Engineer: The target is a DUF3019 domain-containing protein from Vibrio.

Target sequence: MTVPILLALFSLSGQGAVLDTPNYIVDIELHCAEGNVSCDNVTYKGVSKRSSNQIILKGHTLHRSCSDGKTPCQFVGYEFVNGKVQYRVFETGLLQVKNNHGVTLIEEQGQWNYDSTSGKE

Starting nanobody, numbered sequentially: EVQLQESGGGLVQAGGSLRLSCAASGSLDNVLLMGWYRQAPGKQREVVAVIFSSGLPAYVDSVKGRFTISRDNAKNTVYLQMNSLKPEDTAVYYCNVALNVDRVRSEWGKGTLVTVSS

Computed backbone of the complex, before any changes:
């Protein structure tokens, strides 16, 4: 599978993509040069639909390893850590949150929205 | 410190429209998002719409296609255009700003009441 079109939508100018799940709104912003294989400066902005909770995390692109076990190959999404809690946002639109015991706290399929003309200044 | 002042609430018949405004003042450096929440009697405060610093908006399903959030950066004002209002939209509407100063903080307005009569 080729690298998905989503990489082209995450520009250095703060353009982002929004994942809309049943219970969450998630904004993903990459702060790396376009064309990089990976990025270690990704911002997760999460808004709960059922409470007033908001969370901001820093993270990185997530890749499967190449056959050598070391080189990042297939982009699969983003990963963030909040203390002992792991957040993953997959390019397929799956939001997954697990605690340090491997218990899934959140797992929701969402739909990406990344139309740069939808906001106004 | 940020202060938020909502306006534009009121009584409107079902099917009608209202436009809420929220003027923000104070230090607005490091704004992460601005948004509108609402709280009906006996219910938790819930998100209605947000606009991220990227300019991208997002909405809860119950208001998609009826409500539009926008921001005027020159005036530090966020708006919520509410069309096709339903009695279920009756609530106090709160403006919210999320800031990243030394940690994420939410600042809230005092609220503006929207009543939608059948």

Analyst: Every structure and binding effect here is a prediction, not a measurement.

Engineer: The first round changes G to R at position 55, in CDR2, where the glycine grazes target S118. Does that damage binding?

Analyst: It doesn't; predicted binding is stable. The arginine finds no lasting partner, and the starting design remains our reference.

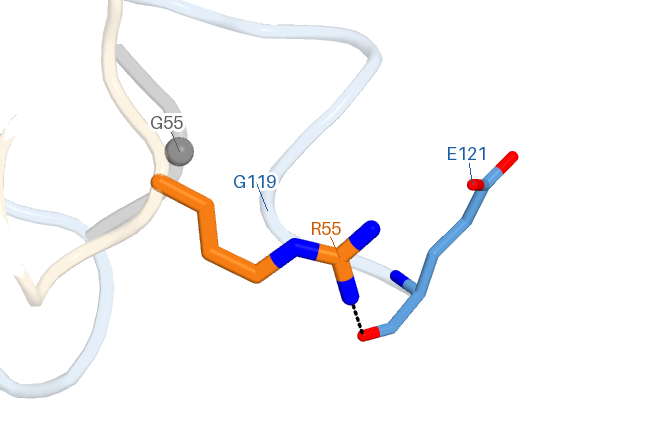
G to R at 55 near target G119 and E121, with the old side chain gray, the new one orange and target residues blue. These views use one predicted model apiece and draw its polar contacts as dashes; a bond that most other predictions lack is treated as absent in the text.

Engineer: N100 in CDR3 has no steady hold on the target. True or false: N to D at position 100 boosts affinity.

Analyst: False; predicted affinity goes down, so N100 stays. The aspartate makes no steady contact either. Binder F52 loses target V47, but the contacts don't explain why.

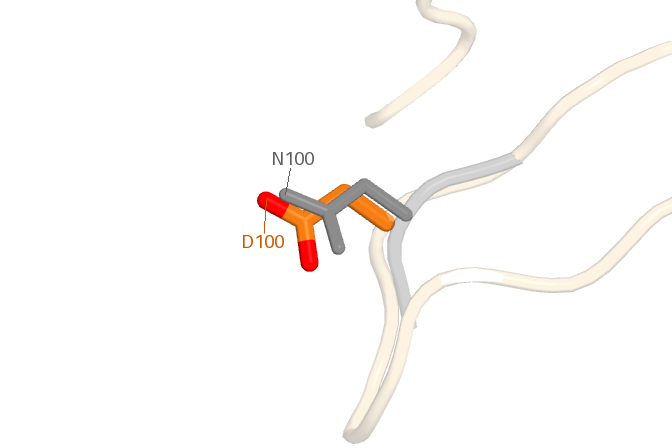
N to D at 100, with no target residue close enough to draw.

Engineer: S106 in CDR3 hydrogen-bonds to target Q54. Say whether S to N at position 106 raises binding.

Analyst: It doesn't; it lowers predicted binding sharply, and we keep serine. Asparagine still bonds to Q54, so the contacts leave this unexplained, though its extra bulk may fit poorly.

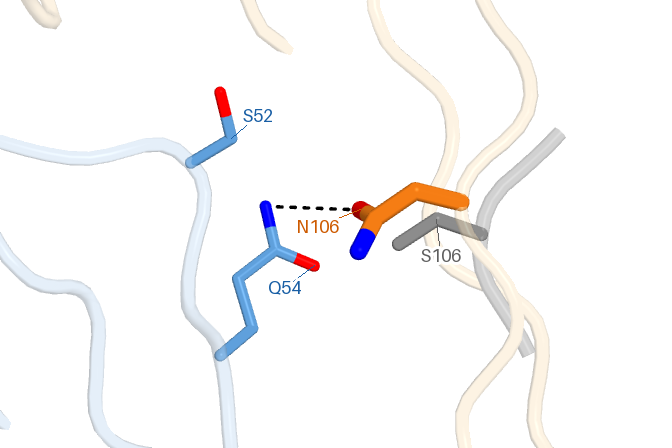
S to N at 106, with target S52 and Q54.

Engineer: A98 in CDR3 only brushes target Q54. What does A to L at position 98 do to affinity?

Analyst: It raises predicted affinity, giving a new reference. Leucine packs against target Q54 and I56, probably filling space that alanine leaves empty. Binder S54 also gains contact with target E29, while binder V60 loses target K49.

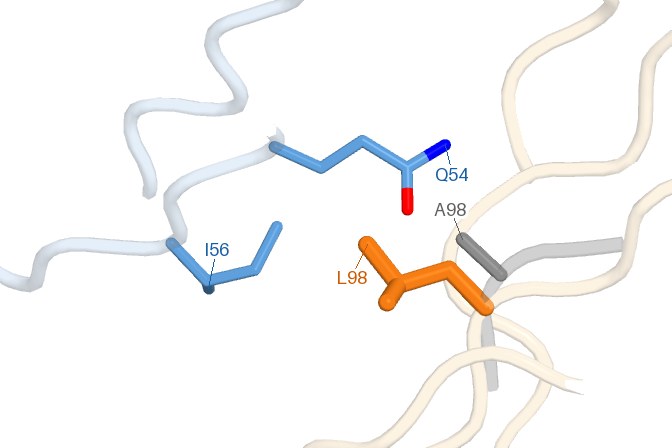
A to L at 98, with target Q54 and I56.

Engineer: Is the binder improved by S to Y at position 53 with G to Q at position 55? In CDR2, S53 hydrogen-bonds to target E29 and K45, while G55 has no stable contact.

Analyst: It appears not; predicted binding worsens greatly, and both edits are dropped. No reliable pose emerges. Since 55 tolerates arginine, I suspect a bulky tyrosine disrupts the serine's bonds, but neither edit is tried alone.

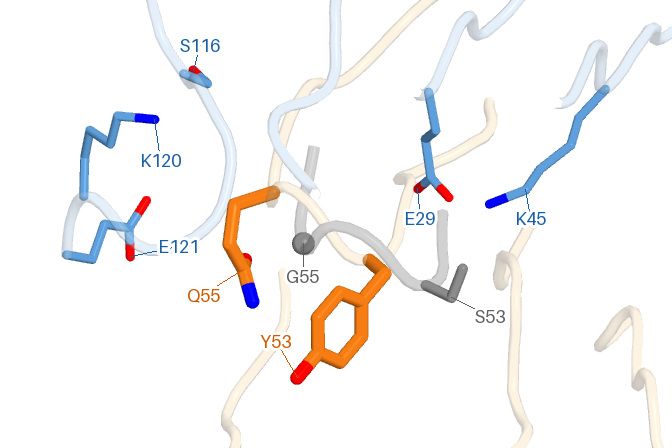
S to Y at 53 and G to Q at 55, with target E29, K45, S116, K120 and E121.

Engineer: L32 in CDR1 lies against target K45 and I56, with a backbone hydrogen bond to K45. Does L to Y at position 32 improve on the reference?

Analyst: Yes, predicted binding improves, and this becomes the reference. Tyrosine touches both residues, perhaps offering their hydrocarbon portions a broader surface. The backbone bond goes, however, as does binder S54's contact with target E29, so the reason is uncertain.

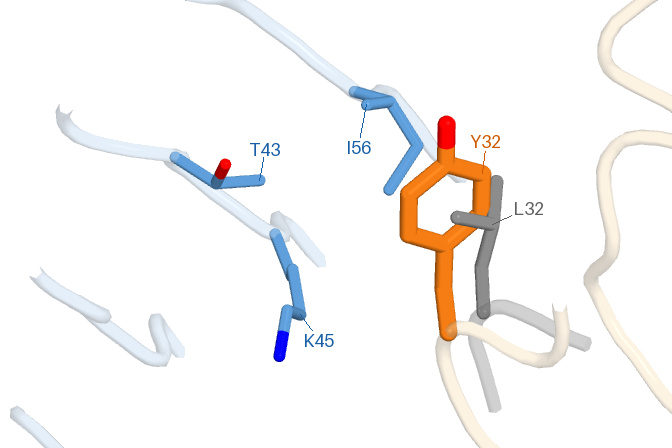
L to Y at 32, with target T43, K45 and I56.

Engineer: V104 in CDR3 rests on target I56. Assess whether V to K at position 104 damages binding.

Analyst: It does; predicted binding suffers badly, so valine stays. The variant has no dependable pose. A long, charged side chain probably suits that hydrophobic neighbor poorly.

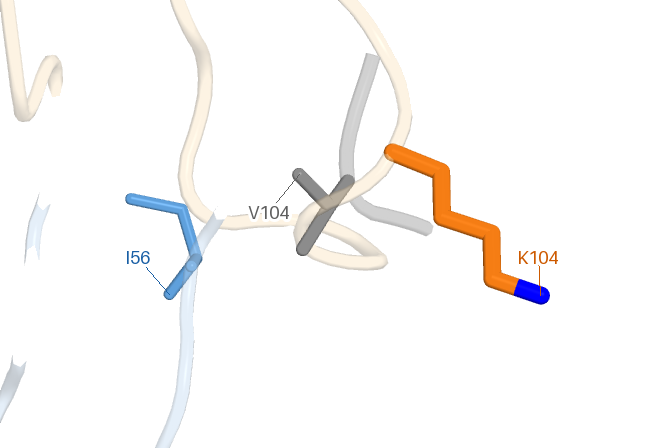
V to K at 104, laid onto the earlier design's pose, with target I56.

Engineer: N96 in CDR3 hydrogen-bonds to target Q54. True or false: N to R at position 96 boosts affinity.

Analyst: False; predicted affinity falls steeply, and the reference stands. No convincing pose is found. Arginine may be too long for a spot where binder Y37, L98 and S106 also gather around Q54.

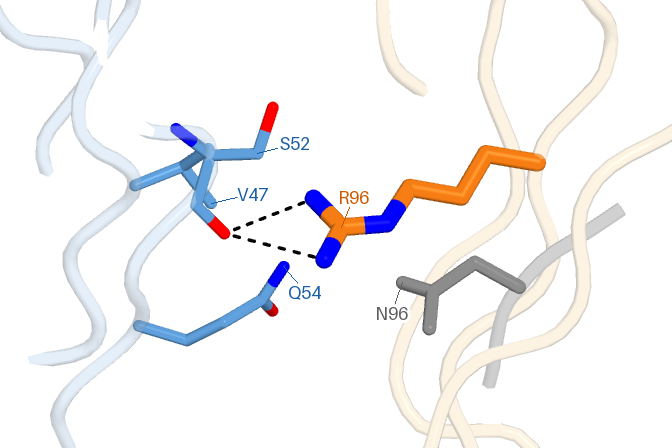
N to R at 96, with target V47, S52 and Q54.

Engineer: In CDR2, L56 sits against target G16, A17, V18 and D115, while P57 has no lasting contact. Say whether L to R at position 56 with P to I at position 57 raises binding.

Analyst: It does in the prediction, and both edits enter the reference. Arginine packs against target G16, A17, V18 and S116, forms a salt bridge with D27, and hydrogen-bonds to the backbone of G14, Q15 and I28. Isoleucine meets target S118, while binder V104 loses target I56. Arginine's combination of a greasy stem and charged tip seems the likelier cause, though this round cannot separate the edits.

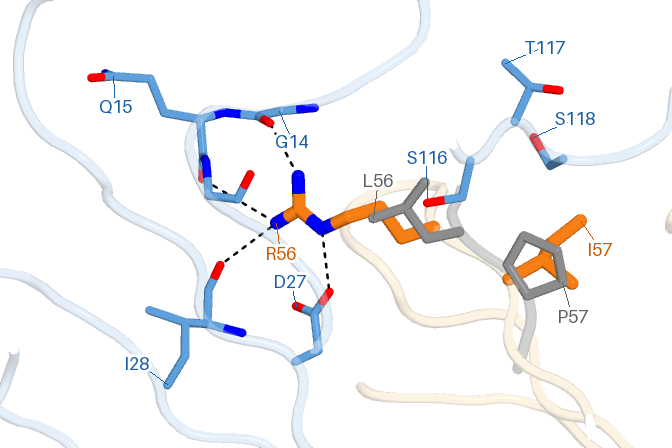
L to R at 56 and P to I at 57, with target G14, Q15, G16, D27, I28, S116, T117 and S118.

Engineer: Binder F52 in CDR2 spans target V18, I25, D27, K45 and V47. What does F to T at position 52 do to affinity?

Analyst: It greatly reduces predicted affinity, so phenylalanine stays. Threonine reaches only D27, and binder S53 and S54 lose their hydrogen bonds to target K45 and D27. New contacts elsewhere don't compensate. The ring probably anchors the loop on this largely hydrophobic patch.

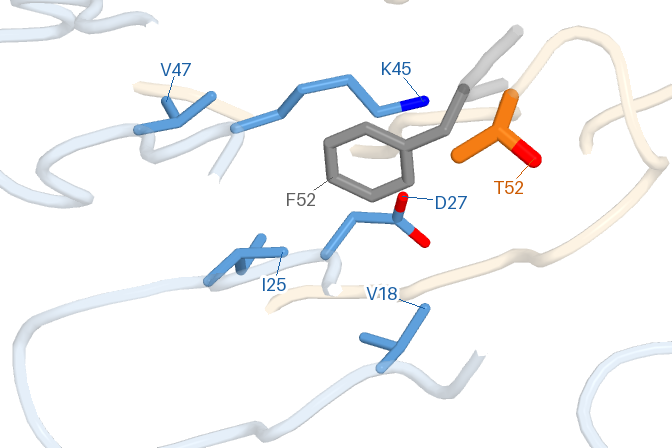
F to T at 52, with target V18, I25, D27, K45 and V47.

Engineer: Is the binder improved by F to H at position 52 with I to Q at position 57? F52 covers that same patch, and I57 touches target S118.

Analyst: It appears not; predicted binding is far worse, and neither edit is kept. There is no trustworthy pose. Histidine's smaller, more polar ring may cover the patch poorly, though glutamine could share the blame.

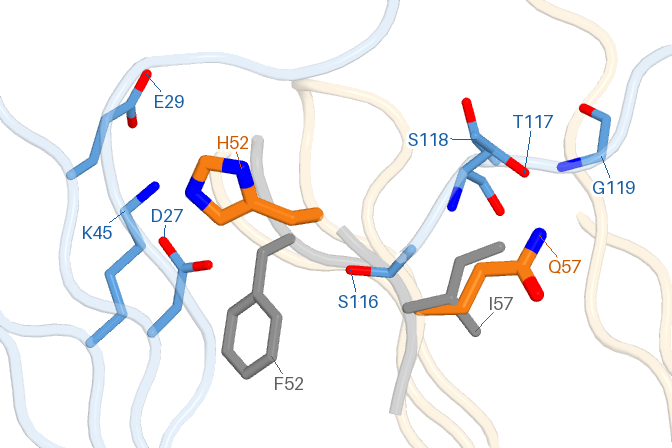
F to H at 52 and I to Q at 57, laid onto the earlier design's pose, with target D27, E29, K45 and S116 through G119.

Engineer: Binder G55 now shares a backbone hydrogen bond with target S118. Does G to S at position 55 improve on the reference?

Analyst: No, predicted binding is on a par, and glycine stays. Serine merely skims target S13 and T117, so that bond seems dispensable.

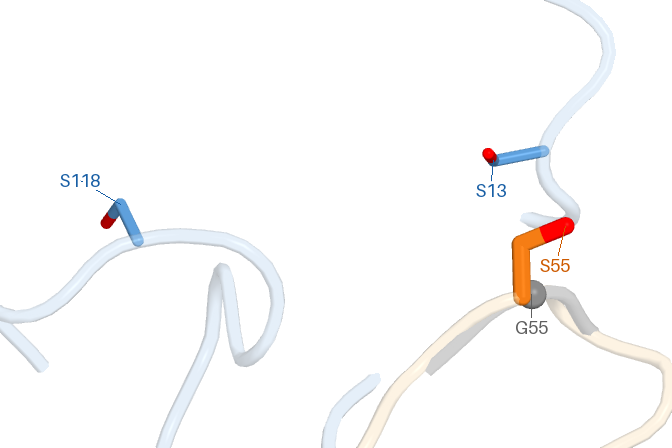
G to S at 55, with target S13 and S118.

Engineer: Assess whether I to K at position 57 damages binding, given isoleucine's contact with target S118.

Analyst: It doesn't; predicted binding holds, and the reference is unchanged. Lysine has no steady partner, and binder Y37 loses target S52. Packing at 57 apparently matters little, which points further toward histidine in the preceding pair.

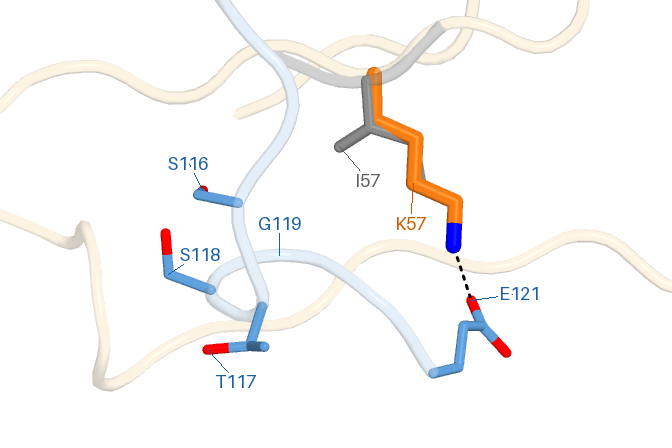
I to K at 57, with target S116 through G119 and E121.

Engineer: L33 in CDR1 lightly touches target V47 and Q54. True or false: L to I at position 33 boosts affinity.

Analyst: False; predicted affinity stays level, so we retain leucine. Isoleucine packs against target K45, V47 and I56, and the binder's framework gains contacts. However, binder F52 loses target V47, so the changes may cancel.

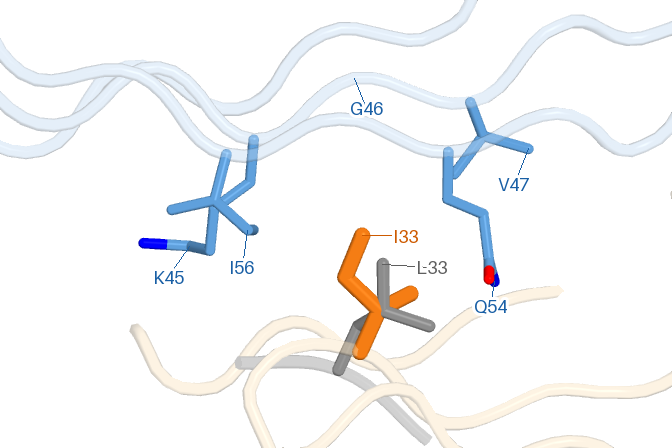
L to I at 33, with target K45, G46, V47, Q54 and I56.

Engineer: Say whether I to P at position 57, restoring the original residue where isoleucine meets target S118, raises binding.

Analyst: It doesn't; predicted binding is flat, and I57 stays. Proline just grazes target V18. Since undoing this half of the paired edit costs nothing evident, R56 appears to carry that gain.

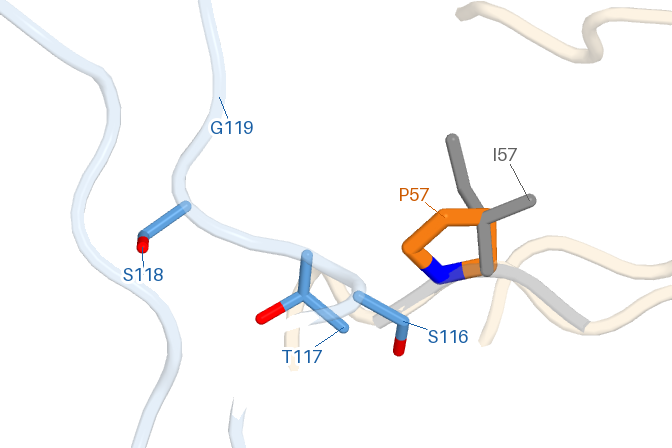
I to P at 57, with target S116 through G119.

Engineer: What does L to Y at position 33 do to affinity, given leucine's faint contact with target V47 and Q54?

Analyst: It reduces predicted affinity and isn't kept. Tyrosine packs against both and hydrogen-bonds to Q54, but binder Y37 loses its own bond to Q54 and its contact with target S52. Binder V47 also loses target V47. The ring probably displaces useful neighbors that isoleucine can accommodate.

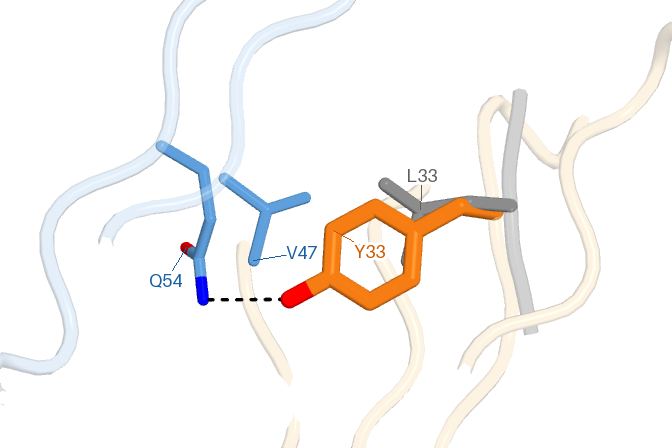
L to Y at 33, with target V47 and Q54.

Engineer: Binder Y32 lies against target K45 and I56. Is the binder improved by Y to L at position 32?

Analyst: It appears not; predicted binding barely changes, and tyrosine stays. Leucine keeps only I56, while binder R45 and V47 gain backbone bonds to target S51 and K49. Tyrosine's earlier advantage may therefore depend on the surrounding sequence.

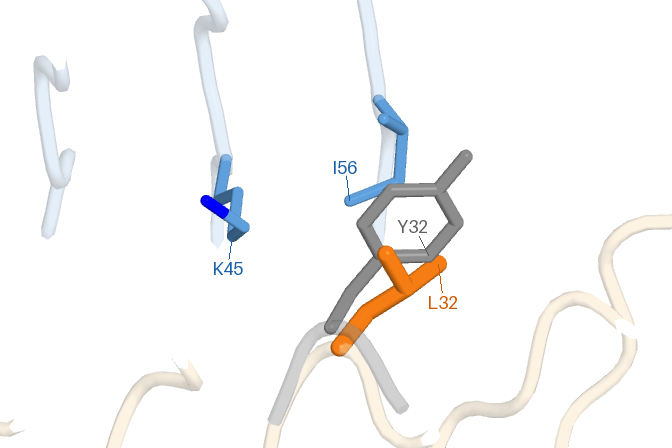
Y to L at 32, with target K45 and I56.

Engineer: Which design is best overall?

Analyst: The one with A to L at position 98, L to Y at position 32, L to R at position 56 and P to I at position 57. It is predicted to bind far better than the start, with a confidently modelled interface.

Final sequence: EVQLQESGGGLVQAGGSLRLSCAASGSLDNVYLMGWYRQAPGKQREVVAVIFSSGRIAYVDSVKGRFTISRDNAKNTVYLQMNSLKPEDTAVYYCNVLLNVDRVRSEWGKGTLVTVSS

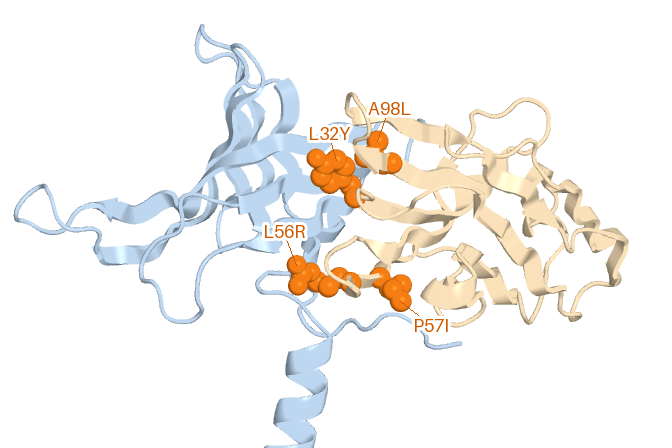
The final complex, with the target pale blue, the binder pale orange and side chains that differ from the start as orange spheres.

Engineer: What does this target want from a binder?

Analyst: The predictions favor a large hydrophobic ring at binder position 52, covering target V18, I25 and V47, and arginine at 56, pairing with target D27 and nearby backbone. Serine at 53 supplies a hydrogen bond to target K45. Around target Q54, they favor compact polar residues, N96 and S106, alongside binder Y37. Near target I56, they favor leucine at 98, valine at 104, and tyrosine or leucine at 32.

Positions 55 and 57 tolerate several substitutions, and 33 accepts leucine or isoleucine. The predictions argue against shrinking 52, enlarging 96 or 106, or placing tyrosine at 33, lysine at 104, aspartate at 100 and probably a bulky residue at 53.